# Building a minibinder interface on the flagellar repressor FlbT

The target is the flagellar biosynthesis repressor FlbT from Pseudomonadota, in a stretch that may be one domain of the protein.

Target sequence: MTLRISLRNGEPVIVNGAVLRSVGRTDLMVENNATVLRGRDVMKPEEADSPARQLYFACMMAYIDQGDLKTHQDALLERLERLMAALESQEAKAACIRFAQKVATGQFYPALADCRWLIGYETEVLNRAALAA

Starting binder, 65 residues: MSEEKIFYFKSAEEFRKFYEENKEYFSEEFKKIIKEFIKDAERYKLDEEQFIFLSRLLQLILSRQ

The predicted pose of the binder on its target:
Amino acid sequence: MTLRISLRNGEPVIVNGAVLRSVGRTDLMVENNATVLRGRDVMKPEEADSPARQLYFACMMAYIDQGDLKTHQDALLERLERLMAALESQEAKAACIRFAQKVATGQFYPALADCRWLIGYETEVLNRAALAA
Amino acid sequence: MSEEKIFYFKSAEEFRKFYEENKEYFSEEFKKIIKEFIKDAERYKLDEEQFIFLSRLLQLILSRQ
Repeated sequence: MTLRISLRNGEPVIVNGAVLRSVGRTDLMVENNATVLRGRDVMKPEEADSPARQLYFACMMAYIDQGDLKTHQDALLERLERLMAALESQEAKAACIRFAQKVATGQFYPALADCRWLIGYETEVLNRAALAA
Repeated sequence: MSEEKIFYFKSAEEFRKFYEENKEYFSEEFKKIIKEFIKDAERYKLDEEQFIFLSRLLQLILSRQ
């Protein structure tokens, strides 16, 4: 299985936990199995400033740092609990359940999509609450 | 002394046994959720540490029903 990665000058990519940064425009082929996270999907610690963003960050860490999975599993549980305590809608609950099913089976990269949905939902809920006040 | 861990199962066999022994106490909504987790656990052939993690996730989901 091969994956083509096109990087702009200075754009990072994480491959098997190693952070690579392009010097110049670079095209790479990943020719066998590897964990890959594009720079645009990388969340910095300071960006994890909401319950859903904190869940994304914990999931991202579980994906890229599998050598310390136990620690990341503990973080995932903690962040998921905090997020679910703040959410009340069935739609958001369903997203949390979809997320849980994926991380339970080690599908951390696909689980990031559920986190993005939850981040968007979280923003919309906060905006609606602010307008209603 | 002794520690009670209701959802602490380490294999697909233990997970199915846990479900069968406790299903009468689960809501219909939770039954649907746990059945999907059982199906996925068997499909992806989880190891013991993954089952323990799955157990903890299910406890969390149940507590927020």

Every structure here is a prediction, and every statement about binding rests on interface scores computed from those predictions, not on measurements.

## Helix 2 against A100 and Q101

The first variant carried two swaps in the binder's helix 2, F37Q and D40E. In the starting design, the first incumbent, F37 lay against the target's A100, Q101 and A104, while D40 made only light contact with Q101 and T105. Together the swaps were predicted to impair binding severely, so the incumbent kept F37 and D40. In the model, Q37 held on to Q101 alone, and E40 still made only light contact, now with T105 and Q107. A likely reason is that a polar amide replaced a large aromatic ring beside two alanines, though the pair was not separated.

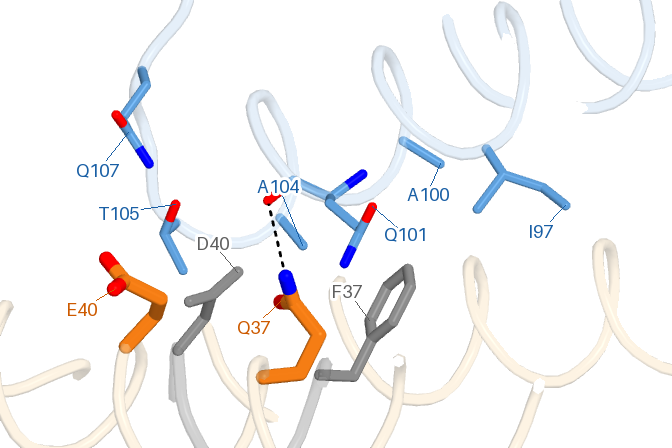
Close-up of F37Q and D40E, with the old side chains gray, the new ones orange and the target's residues, including A100, Q101 and A104, blue. Throughout, dashed lines are the polar contacts of just the one model drawn; the text follows the consensus of the predictions, so the two can differ.

## Along helix 3, from F53 to the C-terminus

The next variant combined F30M in helix 2 with R64Y near the end of helix 3. F30 had no steady contact with the target. R64 formed a salt bridge with the target's E81 and rested on M84 and A85. Against the incumbent, this pair was predicted to be neutral, and neither swap was carried forward. Y64 gave up the salt bridge but stayed against M84 and A85, and the binder's I61 picked up contacts with M84 and A100. The contacts kept and gained may have offset the lost charge pairing.

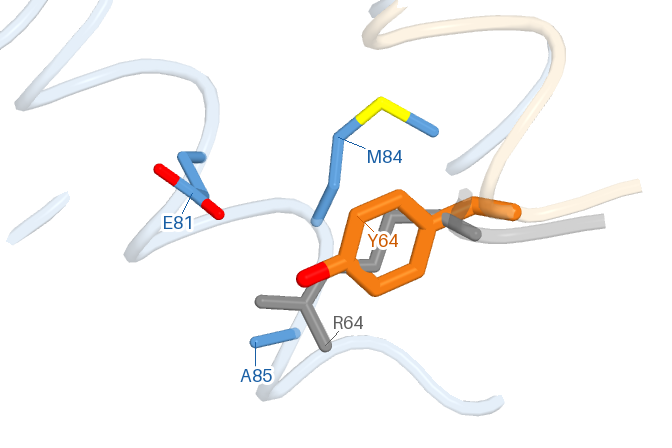
Close-up of R64Y beside the target's E81, M84 and A85.

F53Q and L57I came next, both in helix 3. F53 had the widest reach of any binder residue, touching the target's Q73, L76, L77, V103 and A104. L57, one turn further along, sat against L77, V103 and A104. The variant was predicted to be strongly deleterious, and the incumbent stayed as it was. The model no longer placed the binder with confidence, so no new contacts can be read. Glutamine is a poor chemical match for a surface of leucine, valine and alanine, which may be part of the cause; L57I was not tested apart from it.

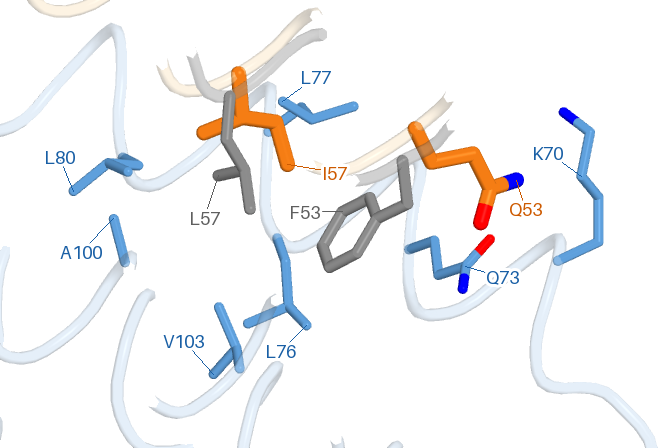
Close-up of F53Q and L57I laid onto the earlier design's pose, near the target's Q73, L76, L77 and V103.

Another variant paired L60I in helix 3 with Q65A at the binder's C-terminus. L60 covered the target's L80 and E81, and Q65 had no steady contact. The prediction was neutral, a near tie with the incumbent, which kept L60 and Q65. The contacts had nonetheless shifted. I60 added L77 to L80 and E81, A65 lightly met M84, K93 and I97, I61 gained M84 and A100, and the backbone of R64 hydrogen-bonded to K93. F53, meanwhile, lost L76. Why so many gains brought no predicted benefit is not clear from the contacts.

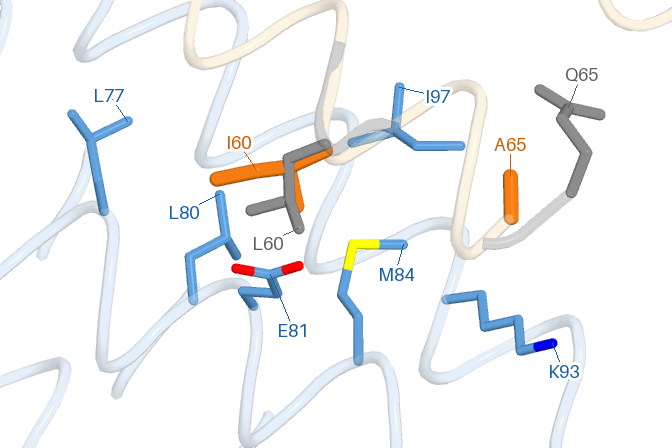
Close-up of L60I and Q65A, with the target's L77, L80, E81, M84 and K93 among the residues drawn.

F53Q then returned in new company, alongside R56Y. F53 still spanned Q73, L76, L77, V103 and A104 on the target. R56 had a mixed setting: a salt bridge with D74, contact with L77, and the like charge of K70 close by. This combination, too, was predicted to impair binding by a wide margin, and the incumbent was unchanged. Neither new side chain could be assigned contacts, because the binder's placement was uncertain. The poor fit of a polar amide on a nonpolar surface would again be consistent with the result, but R56Y may have contributed.

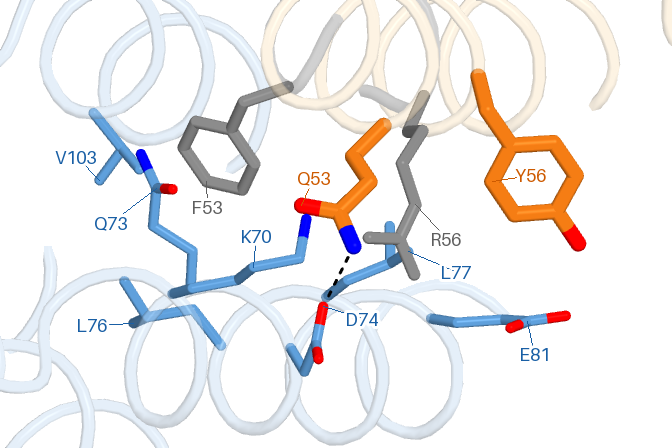
Close-up of F53Q and R56Y near the target's K70, Q73, D74 and L77.

The following variant made two swaps to alanine, E36A in helix 2 and I61A in helix 3. E36 grazed the target's Q101, whereas I61 was settled against I97. Binding was predicted to be much weaker than the incumbent's, so E36 and I61 remained. A36 touched Q101 as lightly as E36 had, while A61 made only slight contact with M84 and I97. The contacts point toward the loss of nonpolar bulk at position 61, without proving it.

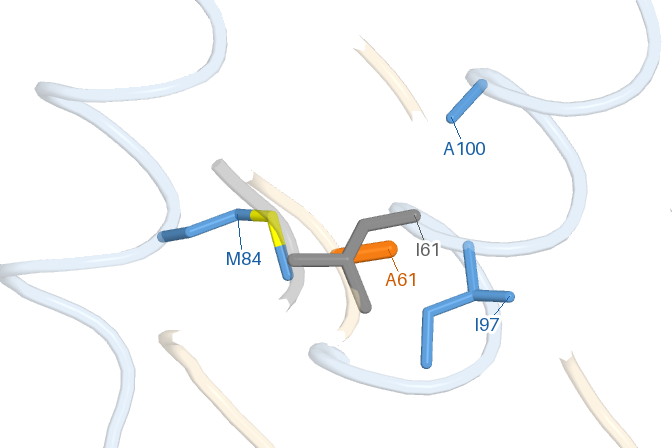
Close-up of I61A beside the target's M84, I97 and A100.

F53A and L57I were tried together next. As before, F53 lay across Q73, L76, L77, V103 and A104, and L57 against L77, V103 and A104. Relative to the incumbent, the pair was predicted to be deleterious, and the drop was large; both old residues stayed. Once more the model gave no trustworthy placement from which to read contacts. Alanine is nonpolar, so polarity cannot be the complaint at position 53 this time. The loss of the large ring is a plausible one, with the share owed to L57I unknown.

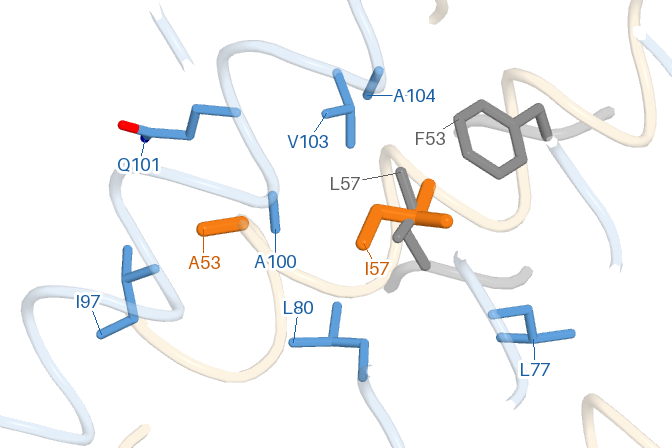
Close-up of F53A and L57I among the target's L77, V103 and A104.

In the next variant, R56S was joined by L57D. R56 offered its salt bridge to D74 and its contact with L77, with K70's like charge nearby; L57 filled the space by L77, V103 and A104. The two swaps were predicted to be highly deleterious, leaving the incumbent in place. The resulting pose was too uncertain to give contacts. Placing aspartate's charge among nonpolar target residues is the likelier problem, although losing R56 could also have mattered.

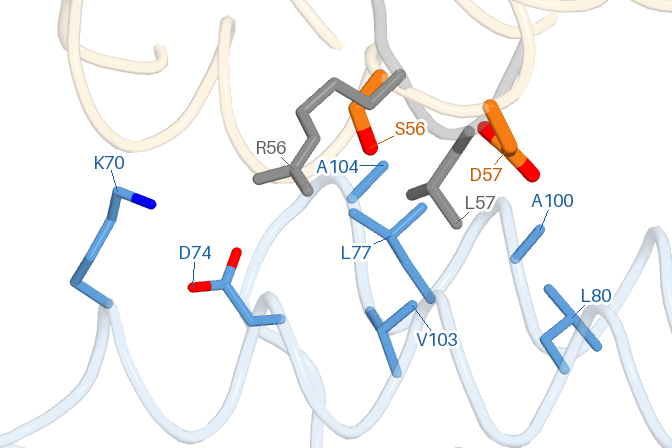
Close-up of R56S and L57D laid onto the earlier design's pose, near the target's K70, D74, L77 and V103.

L60I and R64Y, each seen earlier with a different partner, were now combined. L60 touched the target's L80 and E81, while R64 paired its charge with E81 and lay on M84 and A85. This variant was predicted to improve binding and became the new incumbent, so I60 and Y64 were carried forward. I60 now contacted L77 and E81. Y64 kept M84 and A85 and added a side-chain hydrogen bond to the backbone of A85. That bond may have helped make up for the lost salt bridge, but neither swap was tested alone, and the credit belongs to the pair.

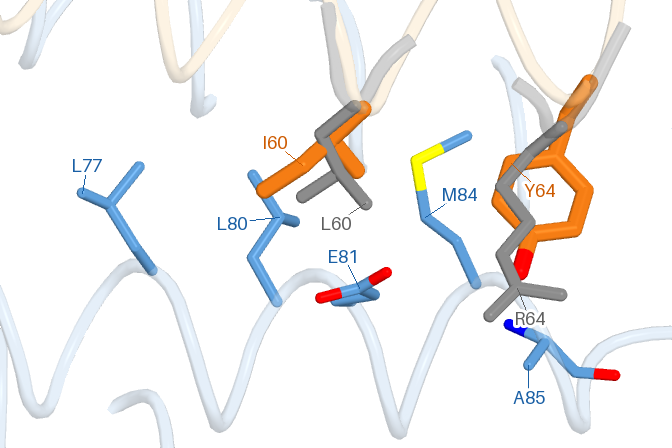
Close-up of L60I and R64Y, with the target's L77, E81, M84 and A85 among the residues drawn.

## Helix 2 and its neighbors in helix 3

Attention returned to helix 2 with F37M and D40L. F37 rested on the target's A100, Q101 and A104, and D40 only skimmed T105. The change was predicted to impair binding greatly, and the incumbent kept both residues. No contacts could be assigned with confidence to M37 or L40. Methionine is nonpolar like phenylalanine but has no aromatic ring, so the ring itself may matter at position 37. D40L, however, put a nonpolar side chain in place of a charge and cannot be excluded as a cause.

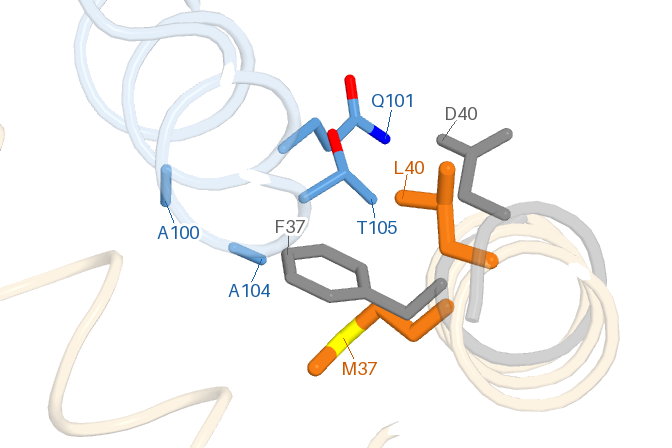
Close-up of F37M and D40L laid onto the earlier design's pose, near the target's A100, Q101, A104 and T105.

I33L and Y44F, toward opposite ends of helix 2, formed the next variant. I33 was in contact with the target's I97, and Y44 with T105 and Q107. The pair was predicted to be deleterious, clearly though not drastically, and was not adopted. Yet L33 kept I97 and added Q101, F44 held the same two residues as Y44, and the binder's E36 gained a hydrogen bond to Q101. The listed contacts therefore do not explain the decline.

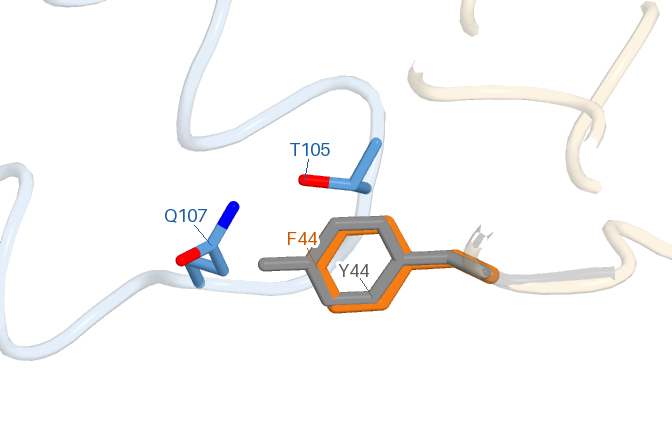
Close-up of Y44F beside the target's T105 and Q107.

I33L appeared again, this time with L57V. I33 faced I97, and L57 touched L77, V103 and A104. Compared with the incumbent, the variant was predicted to bind less well, by a clear margin, so I33 and L57 stayed. L33 still met I97, and E36 again hydrogen-bonded to Q101. V57, however, touched only A100 and A104, while F37 lost A100 and I61 lost I97. Valine's smaller side chain may have covered less of the target, but I33L was present in both of these weaker variants and may share the blame.

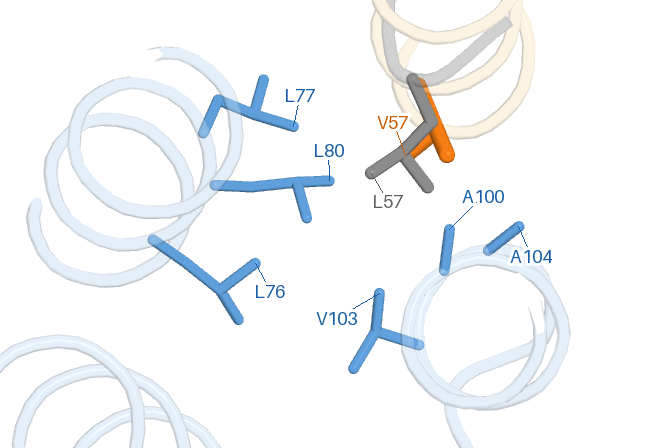
Close-up of L57V among the target's L77, A100, V103 and A104.

The next two swaps, E49N and I61L, both lay in helix 3. E49 formed a salt bridge with the target's K70, and I61 touched I97 and A100. The outcome was predicted to be neutral, and the incumbent was left unchanged. N49 had no steady contact, so the salt bridge was gone. L61 exchanged I97 for M84 while keeping A100. Leucine and isoleucine are both nonpolar and equal in size, which may be why this exchange was tolerated.

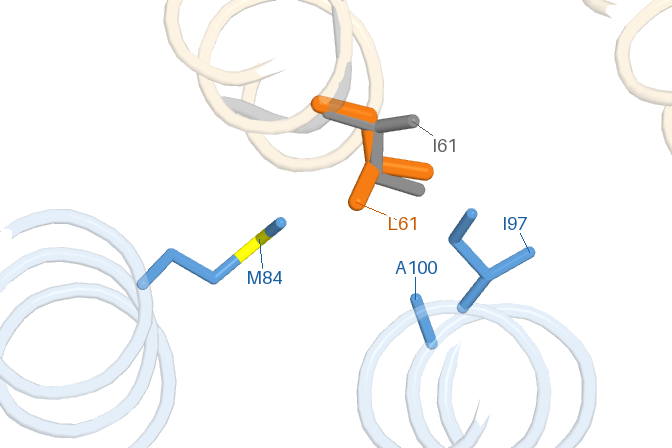
Close-up of I61L beside the target's M84, I97 and A100.

## Helix 3 and the loop that leads into it

F53R and Y64N were introduced together. F53 spanned the target's Q73, L77, V103 and A104; Y64 lay on M84 and A85 and hydrogen-bonded to the backbone of A85. The variant was predicted to be strongly deleterious, and the incumbent retained both aromatic residues. The model did not settle on a reliable pose. Arginine's charge is poorly suited to a largely nonpolar surface, a reading that fits the earlier trials at position 53, though Y64N also removed a ring.

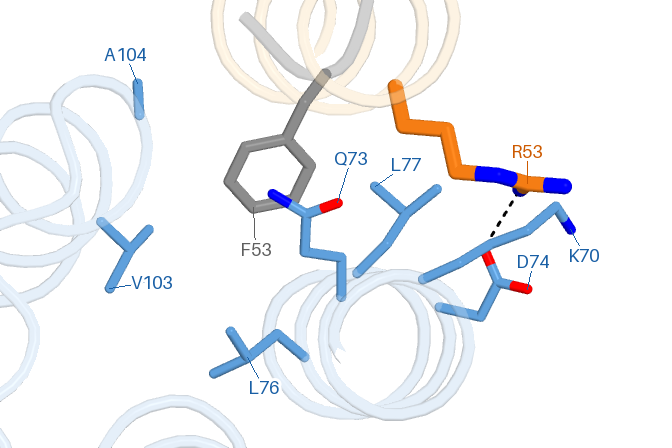
Close-up of F53R near the target's Q73, L77, V103 and A104.

L46W, in the loop between helices 2 and 3, was then paired with I60A. L46 touched the target's T105, and I60 touched L77 and E81. Predicted binding fell sharply below the incumbent's, so neither swap was kept. The new contacts could not be read with any confidence. Alanine offers less nonpolar surface than isoleucine to meet L77, which may have contributed, as may the much larger tryptophan in the loop.

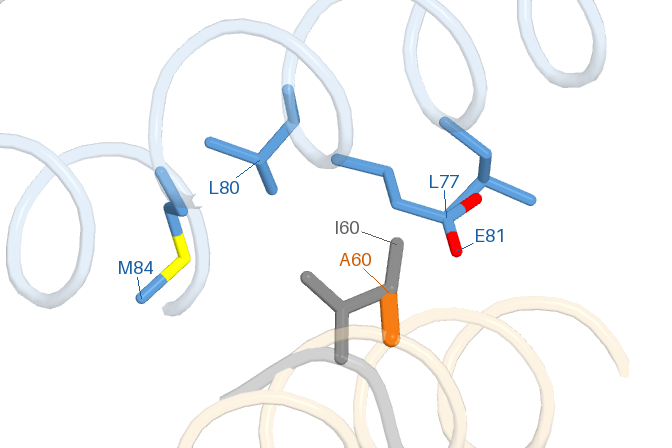
Close-up of I60A near the target's L77, L80, E81 and M84.

The loop position changed again in the next variant, which joined L46Y to L54E. L46 met T105, and L54, in helix 3, sat against A104. The pair was predicted to impair binding severely, and both leucines remained in the incumbent. The binder's position was again too poorly defined for contacts to be assigned. Glutamate's charge beside an alanine is a reasonable suspect, but the effect of L46Y was not separated.

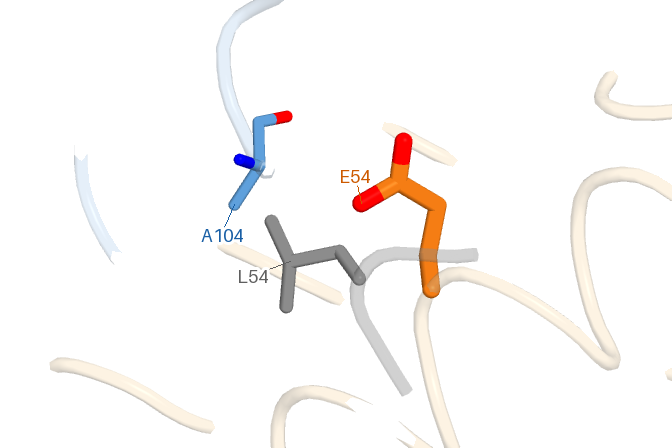
Close-up of L54E beside the target's A104.

## The N-terminal segment, away from the target

Y8N and A12L moved the changes to the start of the binder, with Y8 in a loop and A12 in helix 1. Neither residue had steady contact with the target. The variant was predicted to be beneficial and replaced the incumbent, so N8 and L12 were carried forward along with I60 and Y64. The new residues made no steady contact either, so the interface does not explain the gain. An effect within the binder itself is possible, but nothing in the contacts shows one.

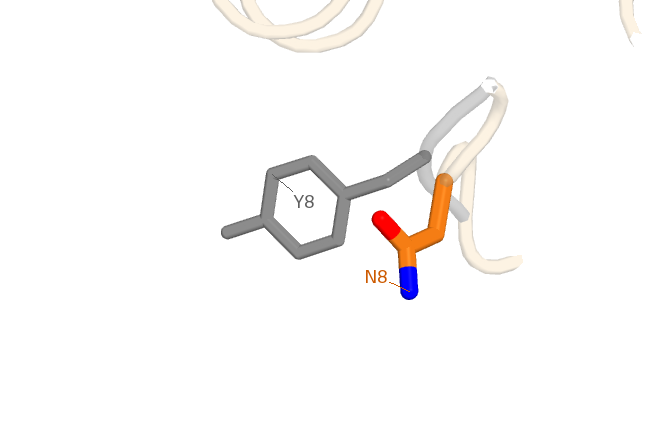
Close-up of Y8N, where no target residue is close enough to be drawn.

## Helices 2 and 3 around A104

The next variant joined E36D in helix 2 to L54G in helix 3. E36 brushed Q101, and L54 lay against A104. The swaps were predicted to be deleterious by a large margin, and the incumbent held. D36 touched Q101 no more firmly than E36 had, and G54 had only a faint contact with A104. Around them, F37 exchanged A100 and Q101 for T105, F53 lost A104, I33 gained Q101, and D40 gained T105. Glycine has no side chain to fill the space leucine left, which may have allowed this rearrangement.

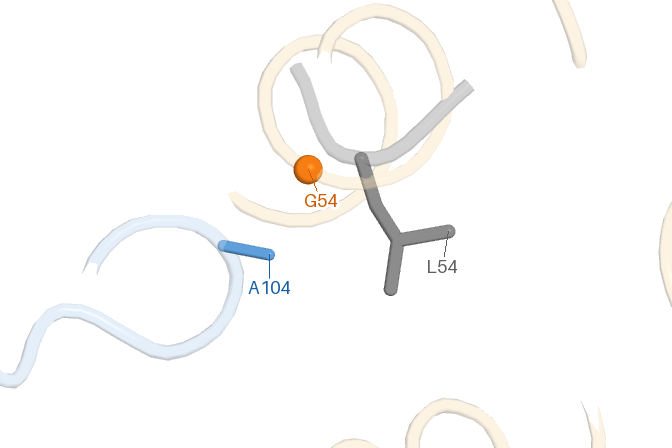
Close-up of L54G beside the target's A104.

Y44H and L57W were then tried together. Y44 touched the target's T105 and Q107, and L57 touched L77, V103 and A104. The pair was predicted to impair binding heavily, so Y44 and L57 stayed. The model gave no dependable contacts for either new residue. Tryptophan is much larger than leucine and may not have fitted the space at position 57, but Y44H could also have contributed.

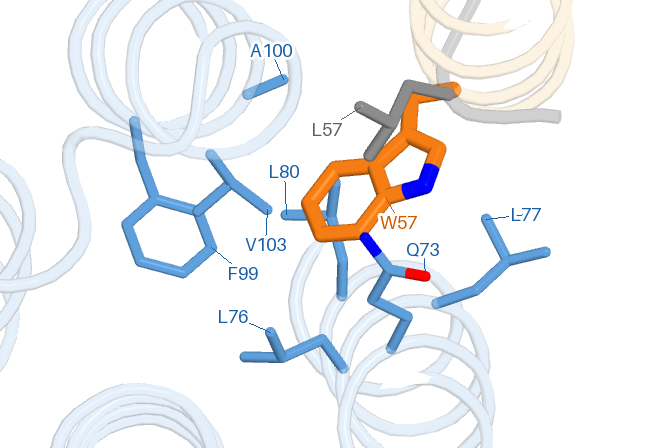
Close-up of L57W near the target's L77, A100 and V103.

## The best design overall

The overall best was the incumbent carrying L60I, R64Y, Y8N and A12L, and it was predicted to bind better than the starting design.

Final design: MSEEKIFNFKSLEEFRKFYEENKEYFSEEFKKIIKEFIKDAERYKLDEEQFIFLSRLLQIILSYQ

In its confidently predicted interface, I60 touched L77, L80 and E81. Y64 lay on E81, M84 and A85, hydrogen-bonded to E81, and used its backbone to hydrogen-bond to K93, as did Q65.

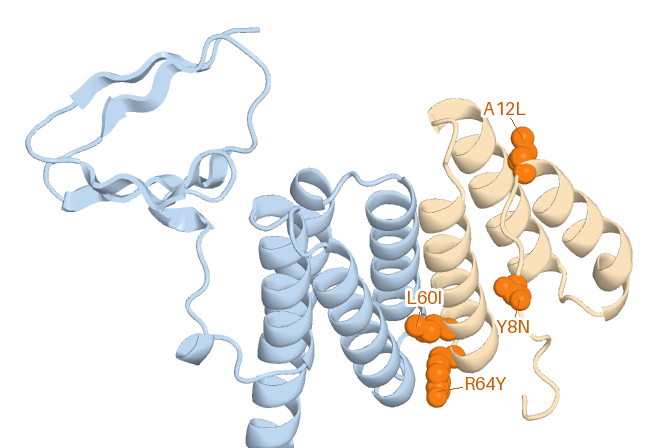
The whole final complex, with the target pale blue, the binder pale orange and the side chains that differ from the start shown as orange spheres.

## What FlbT wants from a binder

The predictions favored a nonpolar core on helix 3. Position 53 appeared to want a large aromatic residue against Q73, L76, L77, V103 and A104: glutamine, alanine and arginine all came with large predicted losses, though always beside another swap. Leucine was favored at 57, where isoleucine, valine, aspartate and tryptophan appeared only in weaker variants, and at 54, where neither glutamate nor glycine served. None of these was tested alone.

Further along, position 61 seemed to need nonpolar bulk, with leucine tolerated and alanine not. Isoleucine at 60 and tyrosine at 64 were favored as a pair near L77, E81, M84 and A85; each was neutral with a different partner.

On helix 2, phenylalanine was favored at 37, against A100, Q101 and A104. The predictions also favored keeping I33 and Y44, with less certainty about why, and L46 in the loop. The main things to avoid were charged, polar or much smaller side chains at the nonpolar core. Finally, Y8N and A12L were a reminder that residues far from the target can shift a prediction for reasons the contacts do not reveal.